# Shaping a minibinder for a bacterial DUF4440 protein

A glutamate stands out on one strand of our target, a bacterial DUF4440 domain-containing protein: the N-terminus of the starting 79-residue minibinder gathers around it through hydrogen bonds. Elsewhere, the binder's helices lie against a mix of leucines and polar side chains. All structures and binding outcomes here are predictions from modeled complexes, not measurements.

Target sequence: MHSDTVKQQLIQLEQLLVQPATRLSAELLNRYLADDFYEIGASGRCFGKADVLERQPTEAPPVITQQDFECRVLADGLAQLTYRATIQRADDNSPSYSVRSSLYRFDGEKWQMVFHQGTACNPF

Starting binder: HLSDEDDERDSYLQQLFKKLKKGEKLTKKELLKLAKALTKALKKGIEKAKKMENGPELIKIFEKDYKAQMKKIKKQLAQ

Predicted structure:
């Protein structure tokens, strides 16, 4: 029950954070990304919170699907969300496939993403 | 994927939005392109937010951000 409630909350946050409108919103990004947030992309490039705040929507954003969410509560107020993703860009003939891991930390009021990593994988 | 690690092909709109936020002058064509992109993002965000528990709060935030950004675009179009 408690773990399932956390899982549902984190899935909603993960899905919110990929929306173009959220990426435009400094208010929402500051609310749901920890100040020490960083990301390792599937290419191996690393990005911090400042990089996310500087990115803007594009006319042809990639289509992202997210499936097979799993949630592990690692400690009080610390959880890991994993899932499989596809990313389809307008100029590509086929999608890229990856497994994703996000770490979330509860700050006493809300969950914030602290870490995200994508790893390229075989099609599924 | 928050960082859009593979979104280099779309950096033109990012540059335009950065210029707008800094108060730099954009052409009418550039301003209309930004307005179209902002409107599309708002519509998609509202559509998704309606399915979420805190949807009404999210929609208010999306609309506030959109209004502020469009105000800057409209100001330059009137010049």
């Amino acid at each position: 029950m408690h773990s399932d409630t956390v899982k549902q909350q984190l899935i909603q946050l993960e899905q919110l954070l990929v929306q173009p409108a959220t990426r435009l919103s400094a208010e929402l990004l500051n609310r749901y990304l920890a100040d020490d947030f960083y990301e390792i992309g599937a290419s191996g490039r690393c990005f911090g919170k400042a990089d996310v705040l500087e990115r803007q929507p594009t006319e042809a954003p990639p289509v992202i699907t997210q499936q097979d969410f799993e949630c592990r509560v690692l400690a009080d107020g610390l959880a890991q969300l994993t899932y499989r993703a596809t990313i389809q860009r307008a100029d590509d003939n086929s999608p890229s496939y990856s497994v994703r891991s996000s770490l979330y930390r509860f700050d006493g009021e809300k969950w914030q993403m602290v870490f995200h990593q994508g790893t390229a994988c075989n099609p599924f | 994927h928050l960082s859009d690690e593979d979104d280099e092909r779309d950096s033109y709109l990012q540059q335009l939005f950065k210029k707008l936020k800094k108060g730099e002058k954009l052409t009418k064509k550039e301003l209309l392109k930004l307005a179209k992109a902002l409107t599309k993002a708002l519509k998609k965000g509202i559509e998704k937010a309606k399915k979420m528990e805190n949807g009404p709060e999210l929609i208010k935030i999306f609309e506030k951000d959109y209004k502020a950004q469009m105000k800057k675009i409209k100001k330059q179009l009137a010049q």

That glutamate is the target's Glu39. Each round makes one substitution in the binder and compares the variant with the current lead, the best design so far.

Round 1. If I61R goes ahead, the current lead is predicted to remain by far the better binder. Ile61, on the binder's third helix, rests against target Glu27 and Leu28, while the arginine variant cannot be placed reliably. A long, charged side chain probably suits the leucine surface poorly, despite the nearby glutamate.

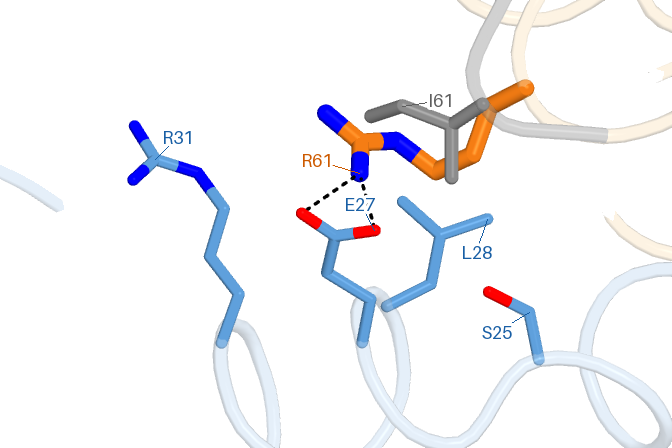
I61R beside target Glu27 and Leu28, with the old side chain gray, the new one orange and target residues blue. The close-ups each come from a single predicted structure, whose polar contacts are dashed; the text goes by what most predictions agree on, which may be fewer bonds.

Round 2. D65Y is expected to lower affinity sharply. Asp65, a turn further along, touches and hydrogen-bonds to target Ser25. With tyrosine the model finds no convincing complex, perhaps because the ring is too large for this close polar contact. Asp65 stays.

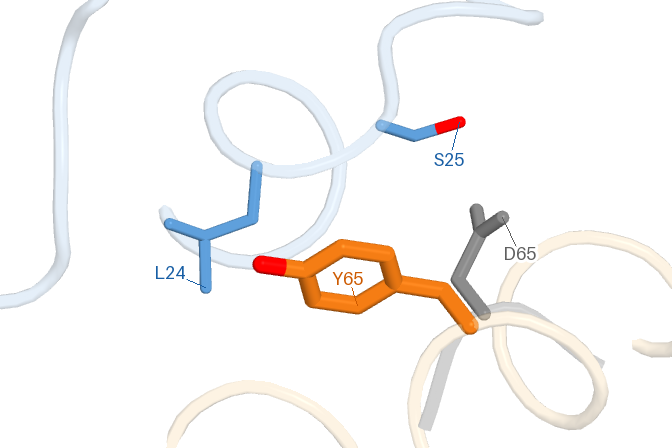
D65Y with target Leu24 and Ser25.

Round 3. Variant Q69Y is annotated as strongly affinity-enhancing in the predictions and becomes the current lead. Gln69, also on the third helix, only grazes target Leu24. Tyrosine lies against that leucine and hydrogen-bonds to its backbone, a pairing that seems to outweigh the loss of binder Leu38's contact with the same residue.

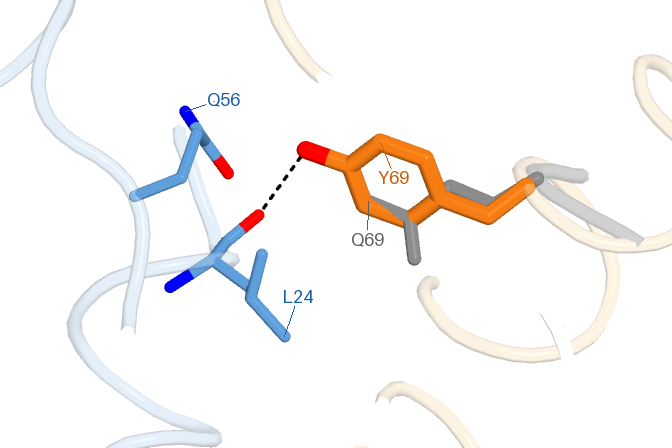
Q69Y with target Leu24 and Gln56.

Round 4. With F62A, the binder may well hold the target far less avidly, the model predicts. Phe62 reaches from the third helix to target Leu16, Ala21, Thr22 and Leu28. Alanine presumably leaves this largely nonpolar patch unfilled, and no dependable binding arrangement emerges. The ring is kept.

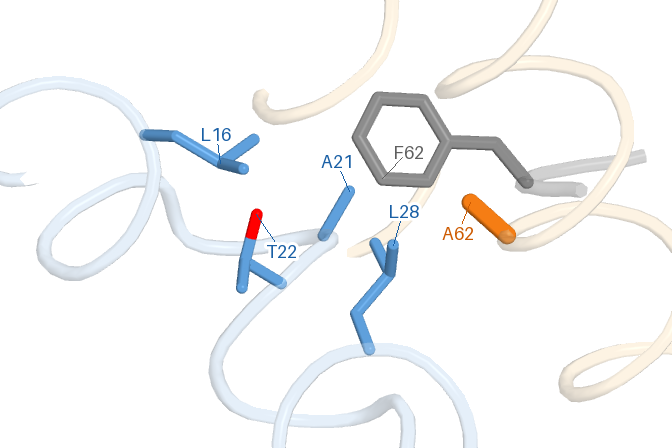
F62A among target Leu16, Ala21, Thr22 and Leu28.

Round 5. In our computational screen, H1G is predicted to leave binding about unchanged. The binder's terminal histidine touches target Val18, Ile64, Ile87 and Arg100 and hydrogen-bonds to Tyr83, while its backbone bonds to Arg23 and Glu39. Glycine offers only a backbone hydrogen bond to target His116, suggesting that the histidine's contacts add little net benefit. The lead keeps His1.

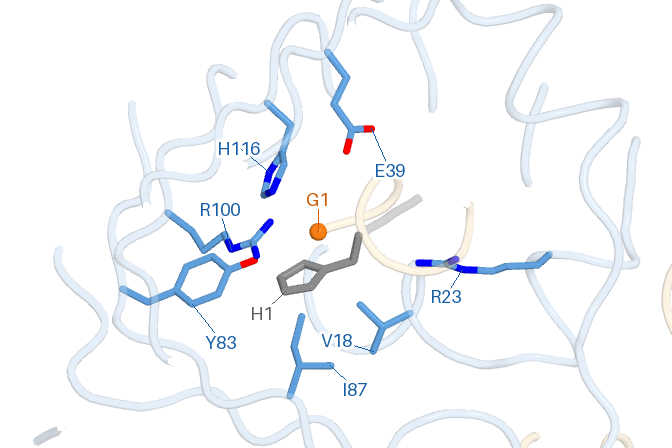
H1G with target Val18, Glu39, Tyr83, Arg100 and His116.

Round 6. Per the run, Y69M appears to compromise predicted binding severely. Tyrosine's packing and hydrogen bond at target Leu24 disappear, and methionine finds no lasting partner. A flexible hydrophobic chain seems a poor replacement for the ring and its hydroxyl.

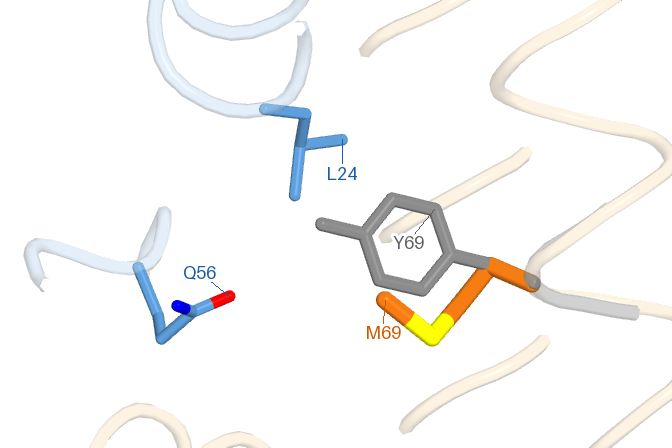
Y69M near target Leu24 and Gln56.

Round 7. If Y69T is made, the current lead is expected to stay well ahead as a binder. Threonine has a hydroxyl but is probably too short to reach target Leu24, and it makes no stable contact. Binder Gln14 gains a contact with target Pro57, while binder Arg9 loses its salt bridge to target Asp91. Tyr69 remains.

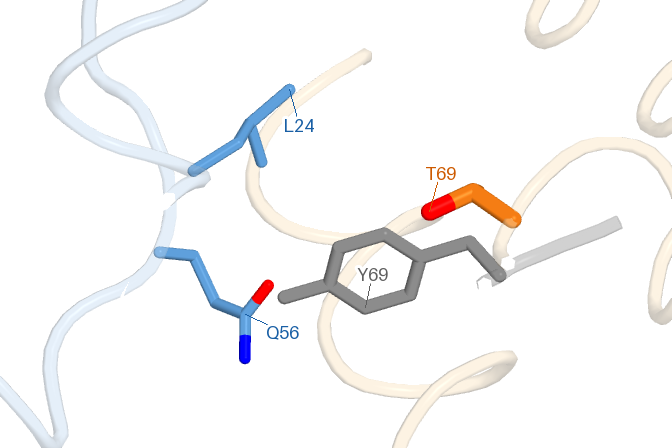
Y69T near target Leu24 and Gln56.

Round 8. G45N is expected to reduce affinity greatly and is set aside. Gly45, on the binder's second helix, just brushes target Gln19 and Ala21, and the asparagine variant has no trustworthy fit. Glycine may be useful here because it leaves room for the target to approach.

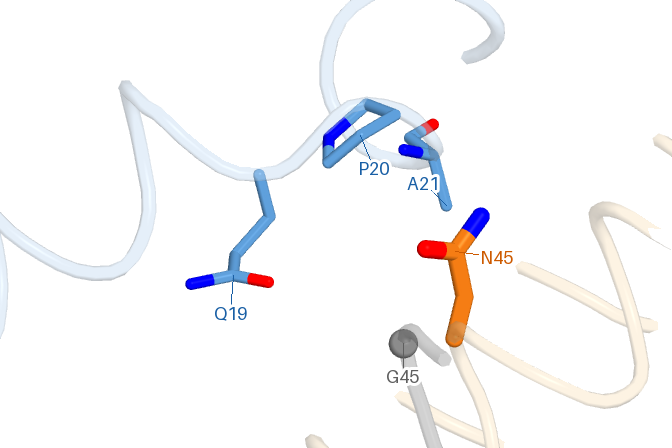
G45N with target Gln19, Pro20 and Ala21.

Round 9. Variant I61V is classed as affinity-enhancing by the computation and takes over as the current lead. Valine meets target Glu27 and Leu28 just as isoleucine does, so the contacts alone do not explain the gain. A smaller nonpolar side chain may simply fit more comfortably.

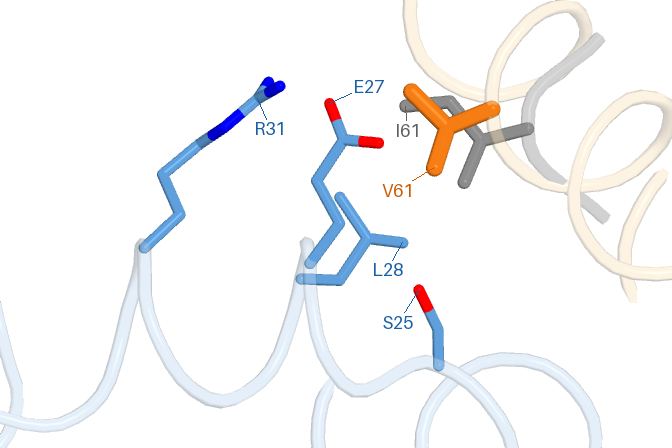
I61V with target Ser25, Glu27, Leu28 and Arg31.

Round 10. With R9E, the modeled binder may well bind much as before. In the current lead, Arg9 of the N-terminal loop sits near the like-charged target Arg89, whereas glutamate has no consistent partner. Binder His1 and Glu5 gain contacts as Asp4 loses some, possibly an even trade. The substitution is not kept.

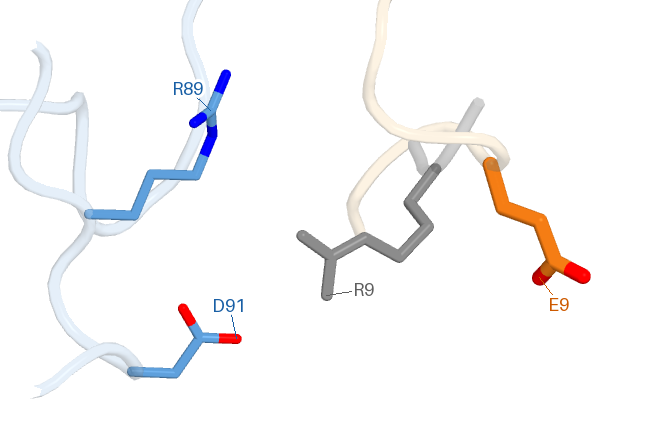
R9E with target Arg89 and Asp91.

Round 11. Our screen predicts that G45Y weakens binding drastically. Glycine's light touch on target Gln19 and Ala21 gives way to a complex that cannot be modeled with confidence. Both a modest amide and a large ring fare badly here, which points to a shortage of space. Gly45 stays.

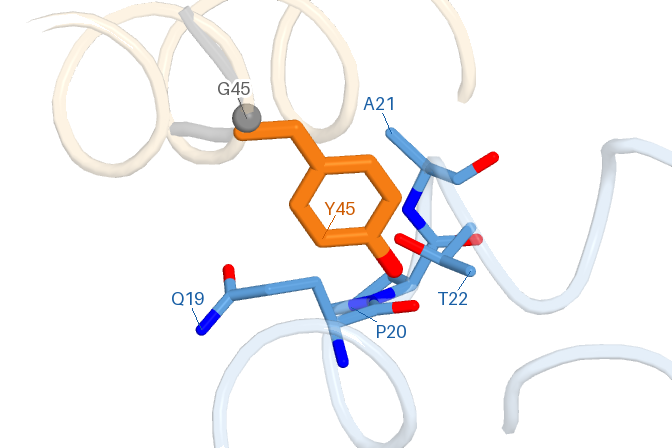
G45Y laid onto the earlier design's pose, with target Gln19, Pro20, Ala21 and Thr22.

Round 12. D4E appears roughly neutral in the run's predictions, so the lead stands. In the binder's loop, Asp4 touches target Gly41 and Phe47, bonds to the Ala42 backbone and pairs with Arg100, but lies near the negative Glu39. Glutamate merely skims target Arg89. Reduced repulsion and a new hydrogen bond from binder His1 to target Arg100 may offset the losses.

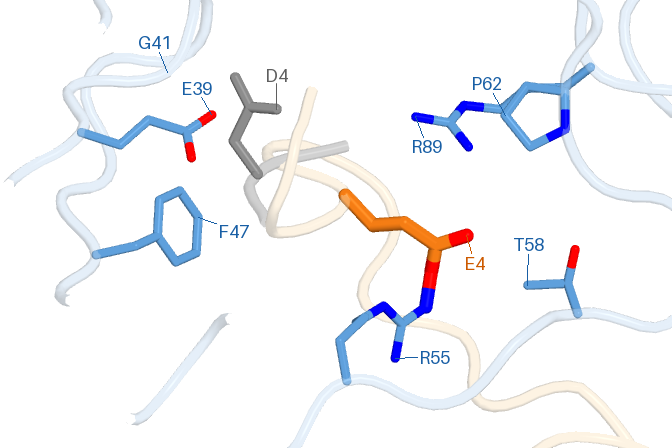
D4E with target Glu39, Gly41, Phe47 and Arg89.

Round 13. If L2E goes ahead, the current lead is predicted to be about matched as a binder. Leu2 nestles against target Leu17, Phe37 and Val52, with a backbone hydrogen bond to Arg23. Glutamate retains only Val52. New packing of binder His1 on target Met113, and binder Phe62 on target Leu16, may compensate. Leu2 is retained.

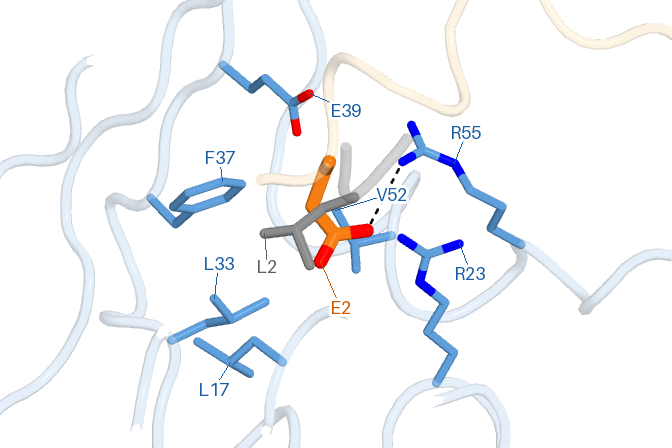
L2E with target Leu17, Arg23, Phe37 and Val52.

Round 14. S3E is expected to leave affinity essentially intact and is not carried forward. Ser3 hydrogen-bonds to target Glu39 and touches Phe47. Glutamate instead forms a salt bridge with target Arg23, while binder Asp4 lets go of target Gly41 and Ala42. The loop seems able to exchange partners at little cost.

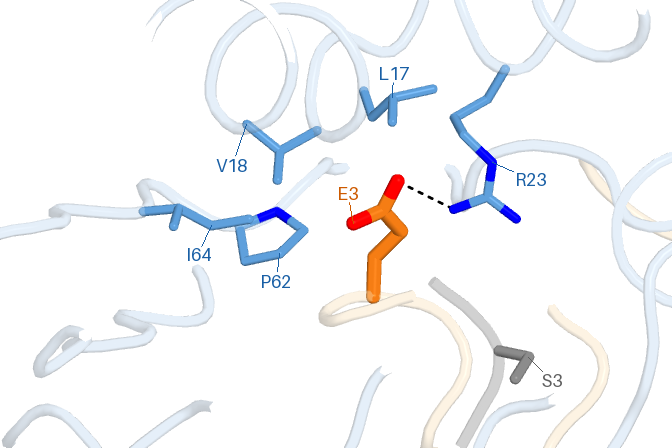
S3E with the old binder laid onto the new pose, near target Leu17, Val18 and Arg23.

Round 15. Variant S3I is annotated as affinity-preserving in the model, leaving the lead unchanged. Isoleucine trades serine's contacts for packing against target Val18, Ile64 and Arg100, plus a backbone hydrogen bond to Arg100. Binder Asp4 and Lys48 lose contacts, and binder Glu5 approaches target Phe47 and the like-charged Glu39. Again, rearrangement may absorb the change.

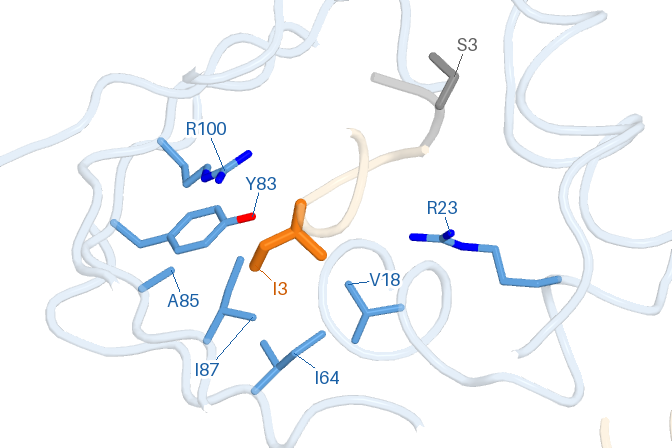
S3I with the old binder laid onto the new pose, near target Val18, Ile64 and Arg100.

Round 16. With D6R, predicted binding may well stay about where it is. The loop's Asp6 forms salt bridges with target Arg55 and Arg89. Arginine pairs with target Asp91 and Asp92 instead, while pressing against the like-charged Arg89, and a few contacts shift elsewhere. Having both charges within reach probably makes this position tolerant. Asp6 stays.

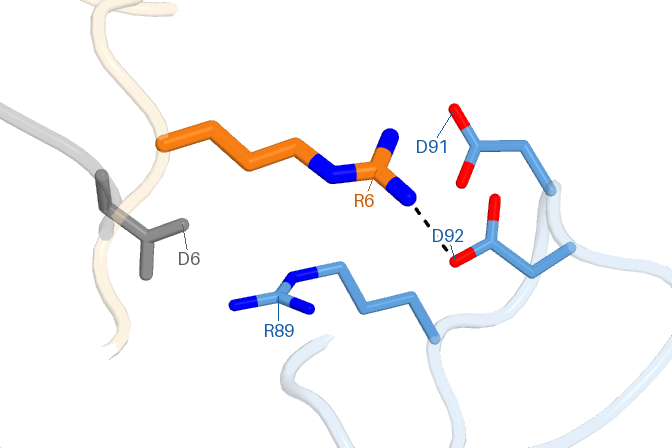
D6R with the old binder laid onto the new pose, near target Arg89, Asp91 and Asp92.

Round 17. In our screen, K48F is predicted to strengthen binding, and it joins the current lead. Lys48, on the second helix, hydrogen-bonds to target Gln15 and lies along Gln15 and Gln19. Phenylalanine gives up the bond, keeps the packing and also reaches target Leu16. Covering that leucine plausibly repays the lost polar contact.

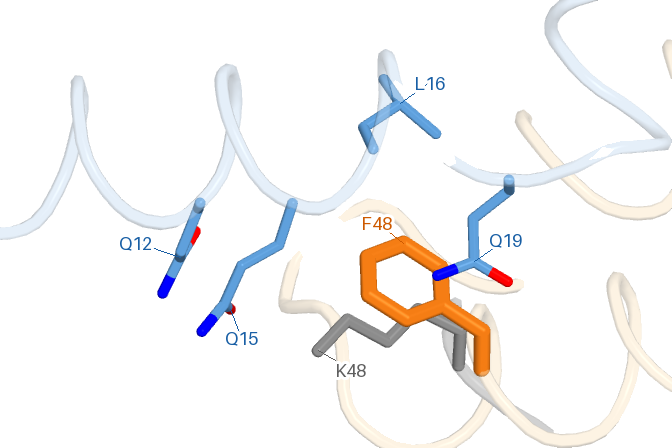
K48F with target Gln12, Gln15, Leu16 and Gln19.

The best design overall combines K48F, I61V and Q69Y, and is predicted to bind far better than the start.

Final binder: HLSDEDDERDSYLQQLFKKLKKGEKLTKKELLKLAKALTKALKKGIEFAKKMENGPELIKVFEKDYKAYMKKIKKQLAQ

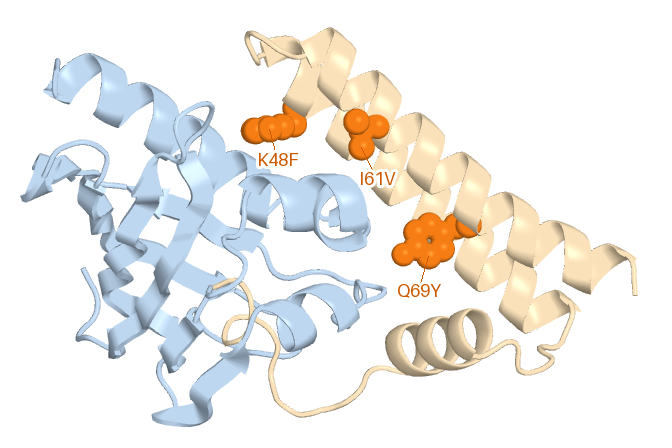
The final complex, with the target pale blue, the binder pale orange and side chains that differ from the start as orange spheres.

What does this target want from a binder? The predictions favor close helical packing over its Leu16, Leu24 and Leu28. On the binder, that means phenylalanine at 48 and 62, a compact nonpolar valine at 61, and a tyrosine at 69 that both covers target Leu24 and bonds to its backbone. They also favor keeping Asp65 for its hydrogen bond to target Ser25, and Gly45 where space looks tight.

The binder's N-terminal loop, for all its contacts around target Glu39, tolerates every substitution tried without a clear predicted gain. The changes to avoid, according to the models, lie in the helices: added bulk at 45 or 65, arginine at 61, and loss of the ring at 62 or 69.